The target was a polymerase nucleotidyl transferase domain-containing protein from Bacteroidota.

Target sequence: MMKLIEDKLNDIIVLCKVHQVKSIALFGSTAKDTMHENSDIDFLVQFSDKIEVLDYADNYFSLLEKLEKLMGKKIDLVSRKSLKNPVLIEEIDRSKVDLYAA

Starting nanobody, numbered sequentially rather than by an antibody scheme: QVQLVESGGGLVQPGGSLRLSCVASGFNMATHPTWWVGWFRQAPGKEREGLSLISLASDGATSYSDSVKGRFTISRDNAKNTVYLQMNSLKPEDTAVYYCVAYDIIDIRRYLYWGQGTQVTVSS

All structures and binding outcomes reported here were computed, not measured.

## Variant 1: L112H

The CDR3 mutation L112H ranked better than the starting nanobody and became the working design. Histidine lay against target F61, as leucine had, while binder G50 lost its backbone hydrogen bond to target D58. The flat imidazole ring may have suited the phenyl ring better than a branched chain did, although no added contact accounted for the gain.

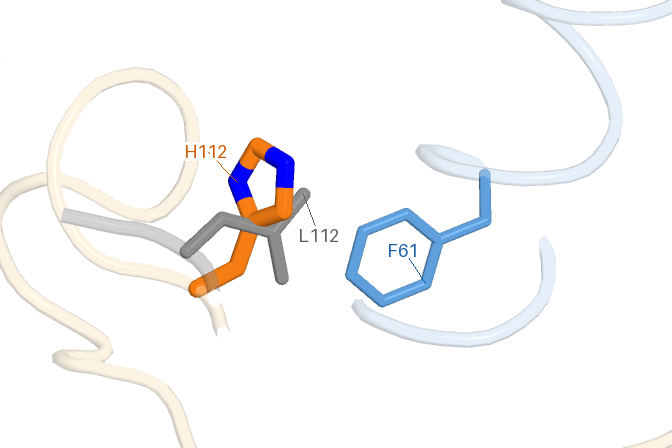
L112H beside target F61, with the old side chain in gray, the new one in orange and the target in blue. The close-ups each come from a single predicted structure, whose polar contacts are dashed; the text counts only contacts that most of the models share.

## Variant 2: I108F

Predicted affinity fell with I108F in CDR3, and isoleucine was retained. Both residues contacted target Y56, A57, Y60 and F61. The larger ring thus reached no new partner and may have fitted this largely aromatic patch less comfortably.

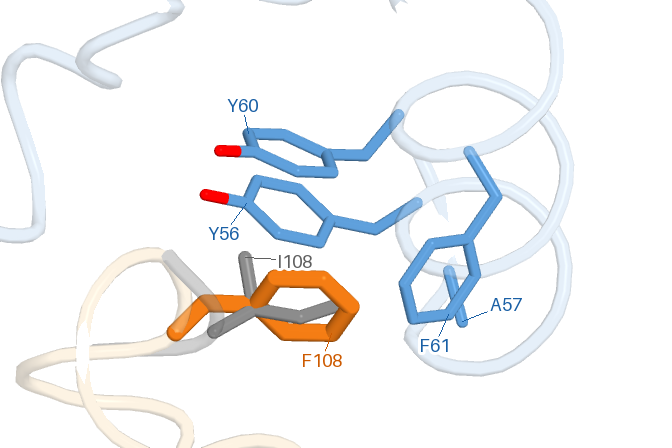
I108F with target Y56, A57, Y60 and F61.

## Variant 3: Y103K

Y103K, also in CDR3, ranked far worse and was discarded. The tyrosine had rested on target A57 and hydrogen-bonded to the backbone of target V53. The lysine variant could not be placed reliably on the target, so its contacts were unknown. A flexible, charged chain was plausibly a poor substitute for a ring on this nonpolar surface.

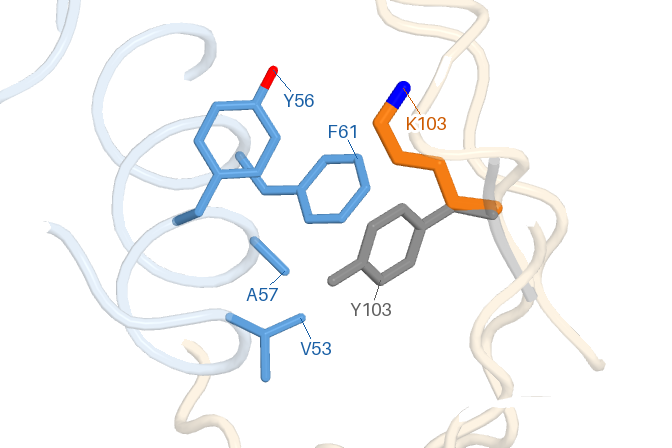
Y103K laid onto the earlier design's pose, with target V53, Y56, A57 and F61.

## Variant 4: W36V

In CDR1, W36V was predicted to diminish binding and was not kept. Tryptophan had covered target V53, whereas the much smaller valine made no consistent contact with the target. Binder G50 regained its backbone hydrogen bond to target D58, but this apparently did not make up for the lost hydrophobic packing.

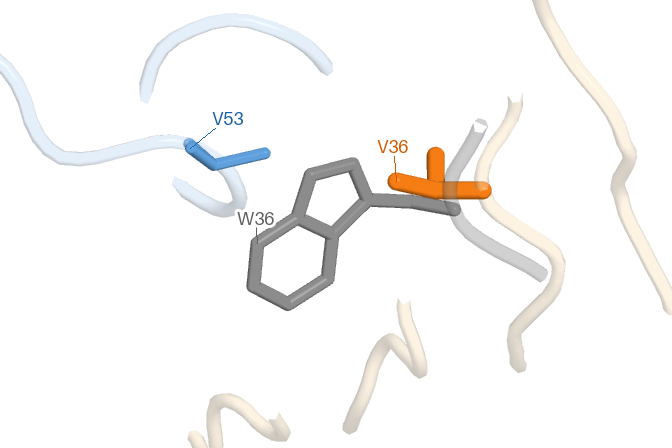
W36V next to target V53.

## Variant 5: V101I

Predicted affinity rose with the CDR3 mutation V101I, which joined L112H in the working design. Both side chains touched target F61. Isoleucine is one carbon larger than valine and similarly branched, so it may have filled the space beside the ring more completely.

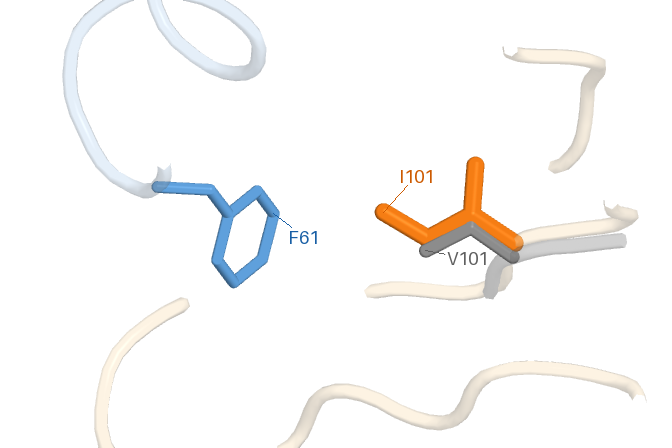
V101I next to target F61.

## Variant 6: R109K

R109K in CDR3 left the ranking about the same, and the working design kept arginine. Lysine preserved both the salt bridge to target D76 and the contact with target V78, and also lay against D76. The two long, positively charged side chains appeared largely interchangeable here.

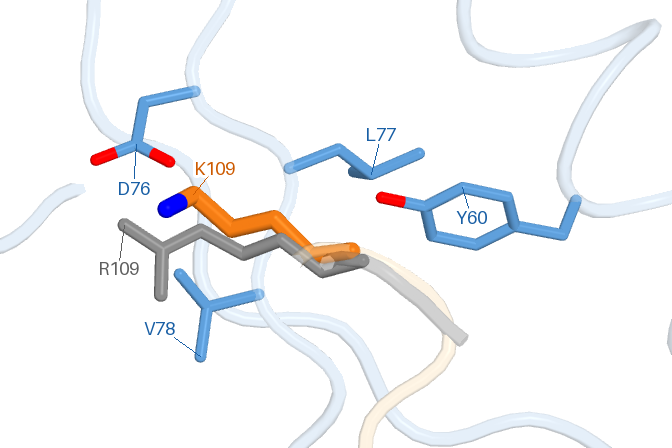
R109K with target Y60, D76, L77 and V78.

## Variant 7: R109A

At the same position, R109A ranked better and was carried forward. Alanine gave up the salt bridge to target D76 but still touched target V78. Binder G50 recovered its hydrogen bond to target D58, while binder Y103 lost its hydrogen bond to the target V53 backbone. Packing of binder I105 on target V53 and binder D107 on target S82 also disappeared.

These changes did not readily explain the gain. One possibility was that the salt bridge had not repaid the cost of immobilizing a long, charged chain and stripping water from it.

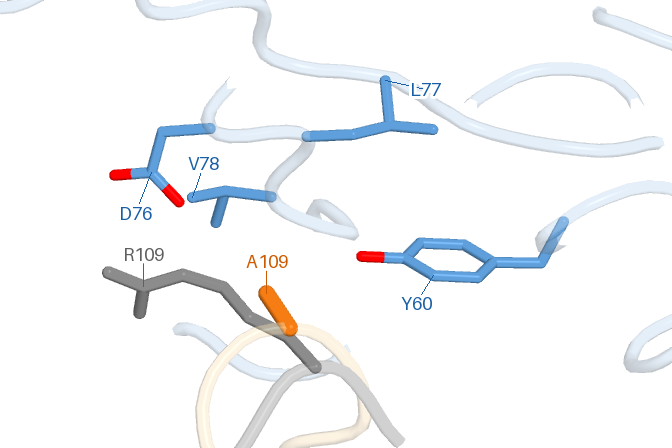
R109A with target Y60, D76, L77 and V78.

## Variant 8: I101G/Y103F

The CDR3 pair I101G/Y103F left predicted affinity essentially unchanged and was not adopted. Glycine lost the contact isoleucine had made with target F61, while phenylalanine at 103 kept target A57 and reached F61. Binder F40, in the framework, no longer lay against target A57 and D58. The phenylalanine may have compensated for the missing side chain at 101, but neither mutation was examined alone.

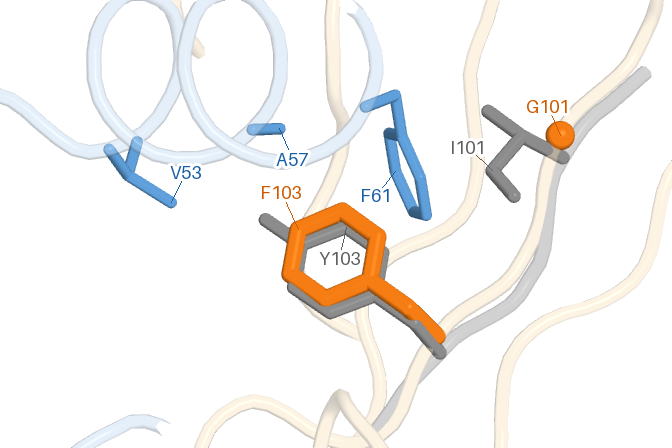
I101G/Y103F with target V53, A57 and F61.

## Variant 9: I101W/H112M

Combining I101W/H112M in CDR3 was predicted to diminish binding sharply, and neither mutation was kept. The previous residues had each touched only target F61. Tryptophan added target A57 and D58, and methionine added target Y60. Binder Y103 and D107 also gained contacts, but binder F40 lost target A57 and D58, and binder I108 lost target F61. The new side chains may have displaced well-placed neighbours, although their separate effects could not be resolved.

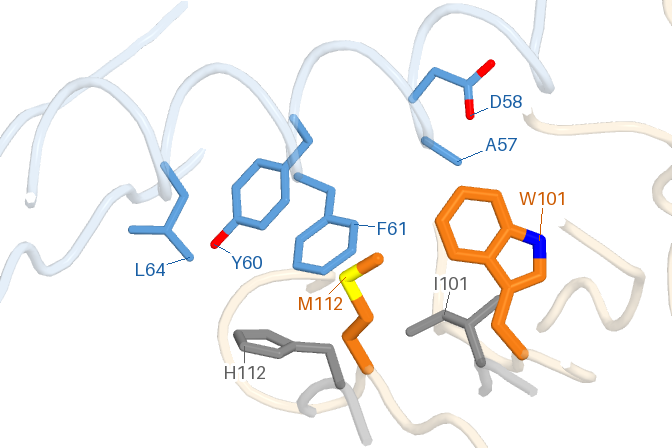
I101W/H112M with target A57, D58, Y60, F61 and L64.

## Variant 10: L53Y

L53Y in the binder's CDR2 ranked far worse, so leucine stayed. It had spanned target V53 and L54, whereas tyrosine kept L54, lost V53 and hydrogen-bonded to target D58. Binder R48 and D107 picked up contacts, but binder F40 came away from target A57 and D58, and binder G50 lost its bond to D58. The longer ring probably disturbed the adjacent framework packing by more than a new hydrogen bond could offset.

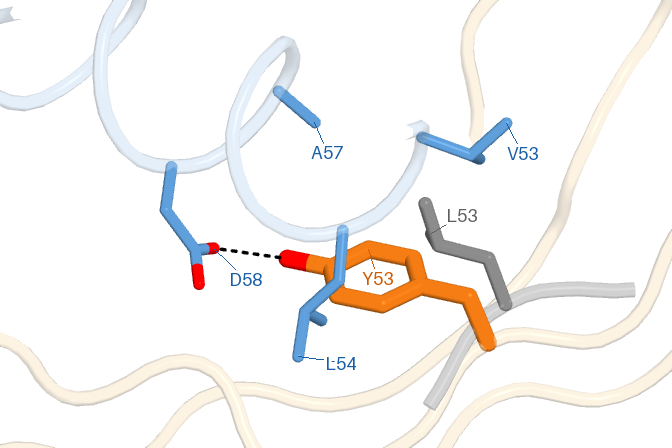
Binder L53Y with target V53, L54, A57 and D58.

## Variant 11: W36V

When W36V was made in the updated working design, predicted affinity fell steeply, and tryptophan was again retained. Valine only grazed target V53, and binder A109 lost its contact with target V78. Binder Y103 regained its hydrogen bond to the target V53 backbone, and binder D107 returned to target S82. As in variant 4, gains elsewhere did not seem to replace the broad surface of the indole.

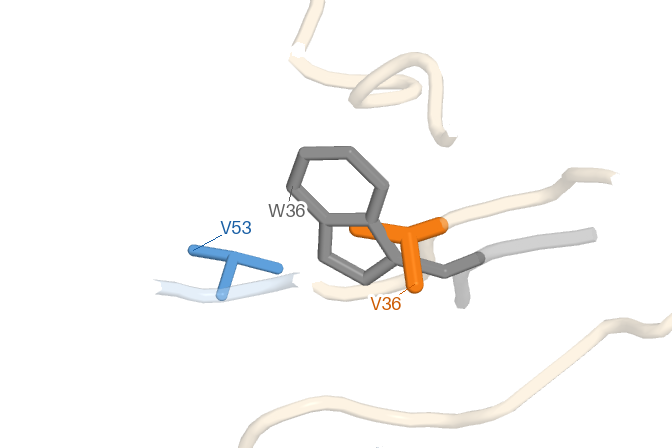
W36V beside target V53.

## Variant 12: I106E

The CDR3 mutation I106E was predicted to boost binding and entered the working design. Isoleucine and glutamate each made only marginal contact with target S82, so direct contacts did not explain the result. A carboxylate may have been more comfortable at this lightly engaged position, particularly with the positive charge of target K84 nearby, but no salt bridge was seen.

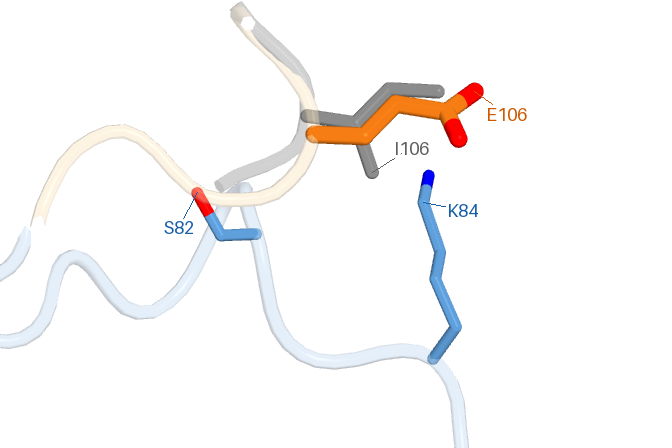
I106E with target S82 and K84.

## Variant 13: I108F

Repeated in this background, I108F ranked far worse and was dropped. Isoleucine had contacted target Y60 and F61, and phenylalanine extended to target Y56 and A57 as well. Touching more residues therefore brought no benefit. Together with variant 2, this suggested that the patch preferred the shape of a compact, branched side chain to a rigid ring.

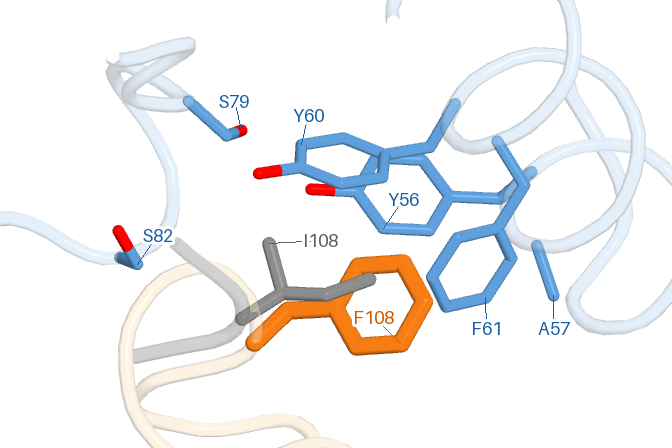
I108F with target Y56, A57, Y60, F61, S79 and S82.

## Variant 14: Y103F/A109T

With Y103F/A109T in CDR3, predicted affinity rose, and both mutations were carried forward. Position 103 kept target A57 and exchanged target F61 for V53. Threonine preserved the contact with target V78 and hydrogen-bonded to the backbone of target S79, and both its side chain and its backbone bonded to target S82. Nearby, binder E106 formed a backbone hydrogen bond to target K84, and binder D107 settled against target S82 and bonded to it.

This polar network was a plausible source of the gain, since a short hydroxyl-bearing side chain can form hydrogen bonds with little loss of flexibility. Neither mutation was made alone, however, so the credit belonged to the pair.

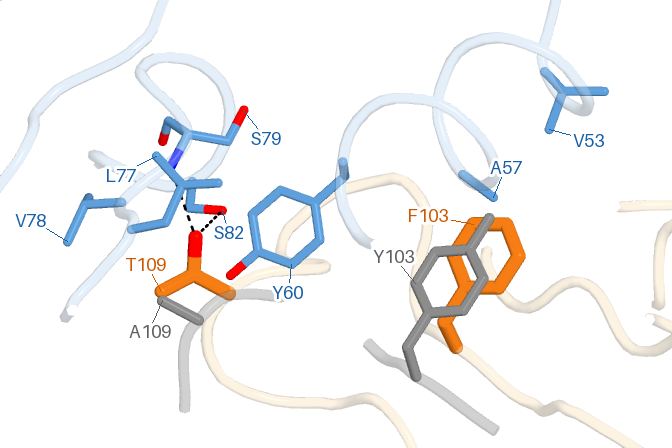
Y103F/A109T with target V53, A57, Y60, L77, V78, S79 and S82.

## Variant 15: H112E

H112E in CDR3 ranked worse, leaving histidine in place. Glutamate still lay against target F61, so the difference was probably one of chemistry. A negative carboxylate is costly to remove from water and is a poor partner for the electron-rich face of a phenyl ring.

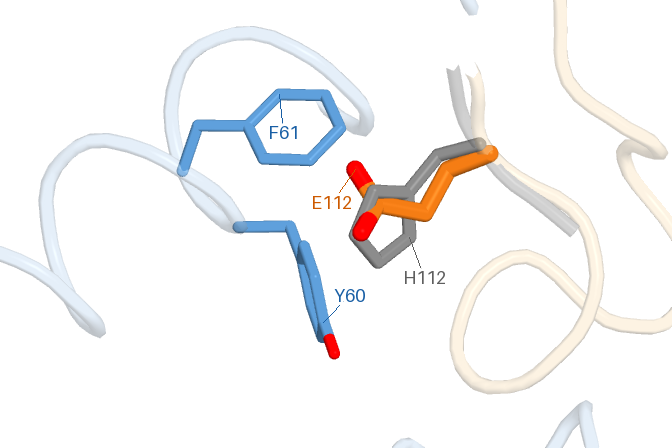
H112E with target Y60 and F61.

## Variant 16: L53D

A large fall in predicted affinity followed the CDR2 mutation L53D, which was not kept. Aspartate stayed against target L54 and hydrogen-bonded to its backbone, but lost target V53. Binder I105 reached V53 instead, and binder E106 formed a salt bridge with target K84, while binder G50 lost its bond to target D58. Placing a charge against aliphatic target residues likely outweighed the added polar interactions.

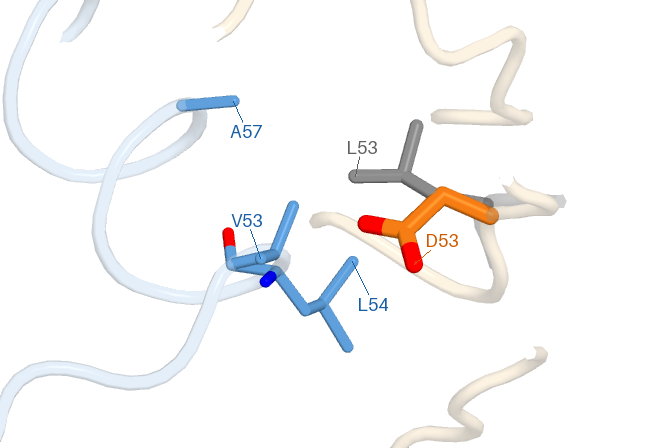
Binder L53D with target V53, L54 and A57.

## Variant 17: H112I

The CDR3 mutation H112I was predicted to diminish binding greatly, and histidine remained. Unlike histidine, isoleucine held no stable contact with target F61 or any other target residue. Leucine had reached F61 from this position, so branching close to the backbone may have kept isoleucine from doing the same.

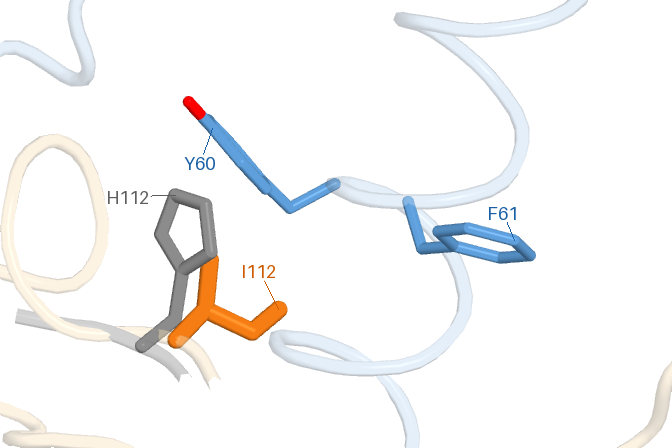
H112I with target Y60 and F61.

## Variant 18: E106D

E106D in CDR3 ranked about level with the working design, which kept glutamate. Both residues hydrogen-bonded to target K84 through their own backbone. Shortening the side chain preserved that bond and the negative charge, consistent with the similar outcome.

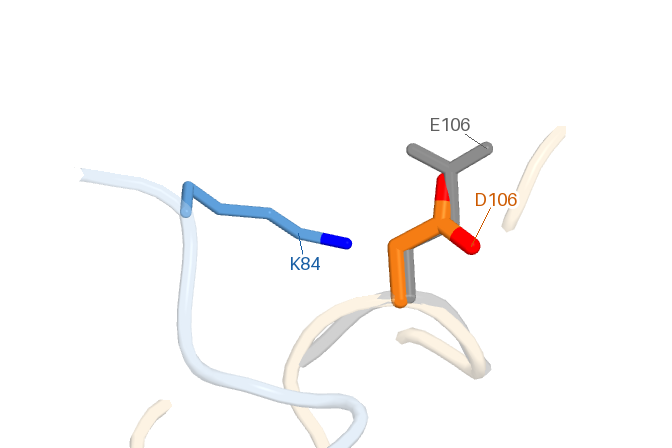
E106D next to target K84.

## Variant 19: W36V/L53Y

W36V/L53Y, spanning CDR1 and CDR2, ranked far worse and was discarded. Valine still touched target V53, and tyrosine still touched target V53 and L54, so the contact partners did not explain the fall. Each mutation had been unfavorable alone, and there was no sign that shrinking one side chain made useful room for enlarging the other.

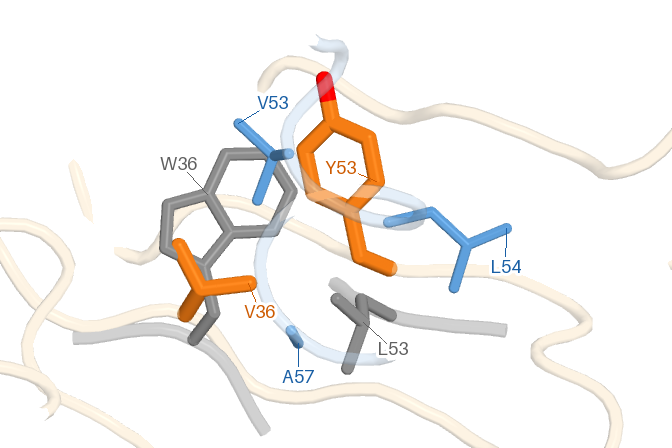
Binder W36V/L53Y with target V53, L54 and A57.

## Final design

The best design was variant 14, which carried V101I/Y103F/I106E/R109T/L112H relative to the start, all in CDR3. It ranked far better than the starting nanobody, and its interface was predicted with confidence.

Final sequence: QVQLVESGGGLVQPGGSLRLSCVASGFNMATHPTWWVGWFRQAPGKEREGLSLISLASDGATSYSDSVKGRFTISRDNAKNTVYLQMNSLKPEDTAVYYCIAFDIEDITRYHYWGQGTQVTVSS

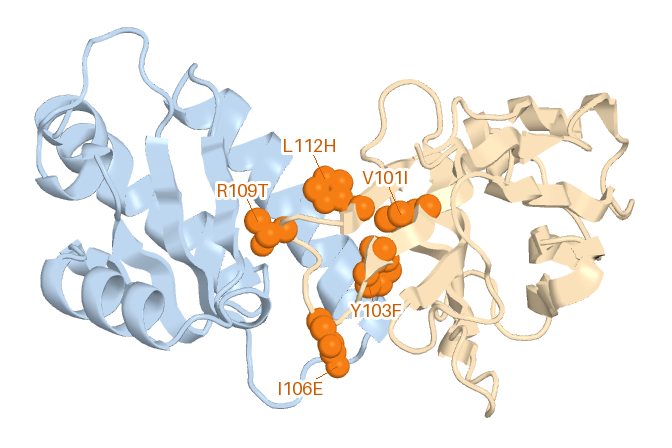
The whole final complex, with the target in pale blue, the binder in pale orange and side chains that differ from the start as orange spheres.

## What the predictions favored

The predictions favored closely fitted, mostly nonpolar coverage of the target's helical surface from V53 to F61. Target V53 was best served by a large aromatic at binder 36 and by leucine at binder 53, which also covered target L54. Target A57 accepted tyrosine or phenylalanine at binder 103. Around target F61, the preferred binder residues were isoleucine at 101 and 108 and histidine at 112, although glycine at 101 was tolerated alongside Y103F. Binder F40, I105 and W114 added packing, and binder E47 and G50 made polar contacts with target K66 and D58, respectively, but none of these was varied.

Near target V78 to K84, the predictions leaned toward more polar chemistry. Either acidic residue suited binder 106, and a small, uncharged side chain suited 109, where threonine, introduced with Y103F, hydrogen-bonded to target S79 and S82.

The changes to avoid in the binder, according to the predictions, were shrinking W36 to valine, placing tyrosine or aspartate at 53, lysine at 103, phenylalanine at 108, or glutamate or isoleucine at 112, and combining I101W/H112M. Extra contacts or salt bridges did not reliably raise predicted affinity, and side-chain shape and chemistry along the hydrophobic surface appeared to matter more.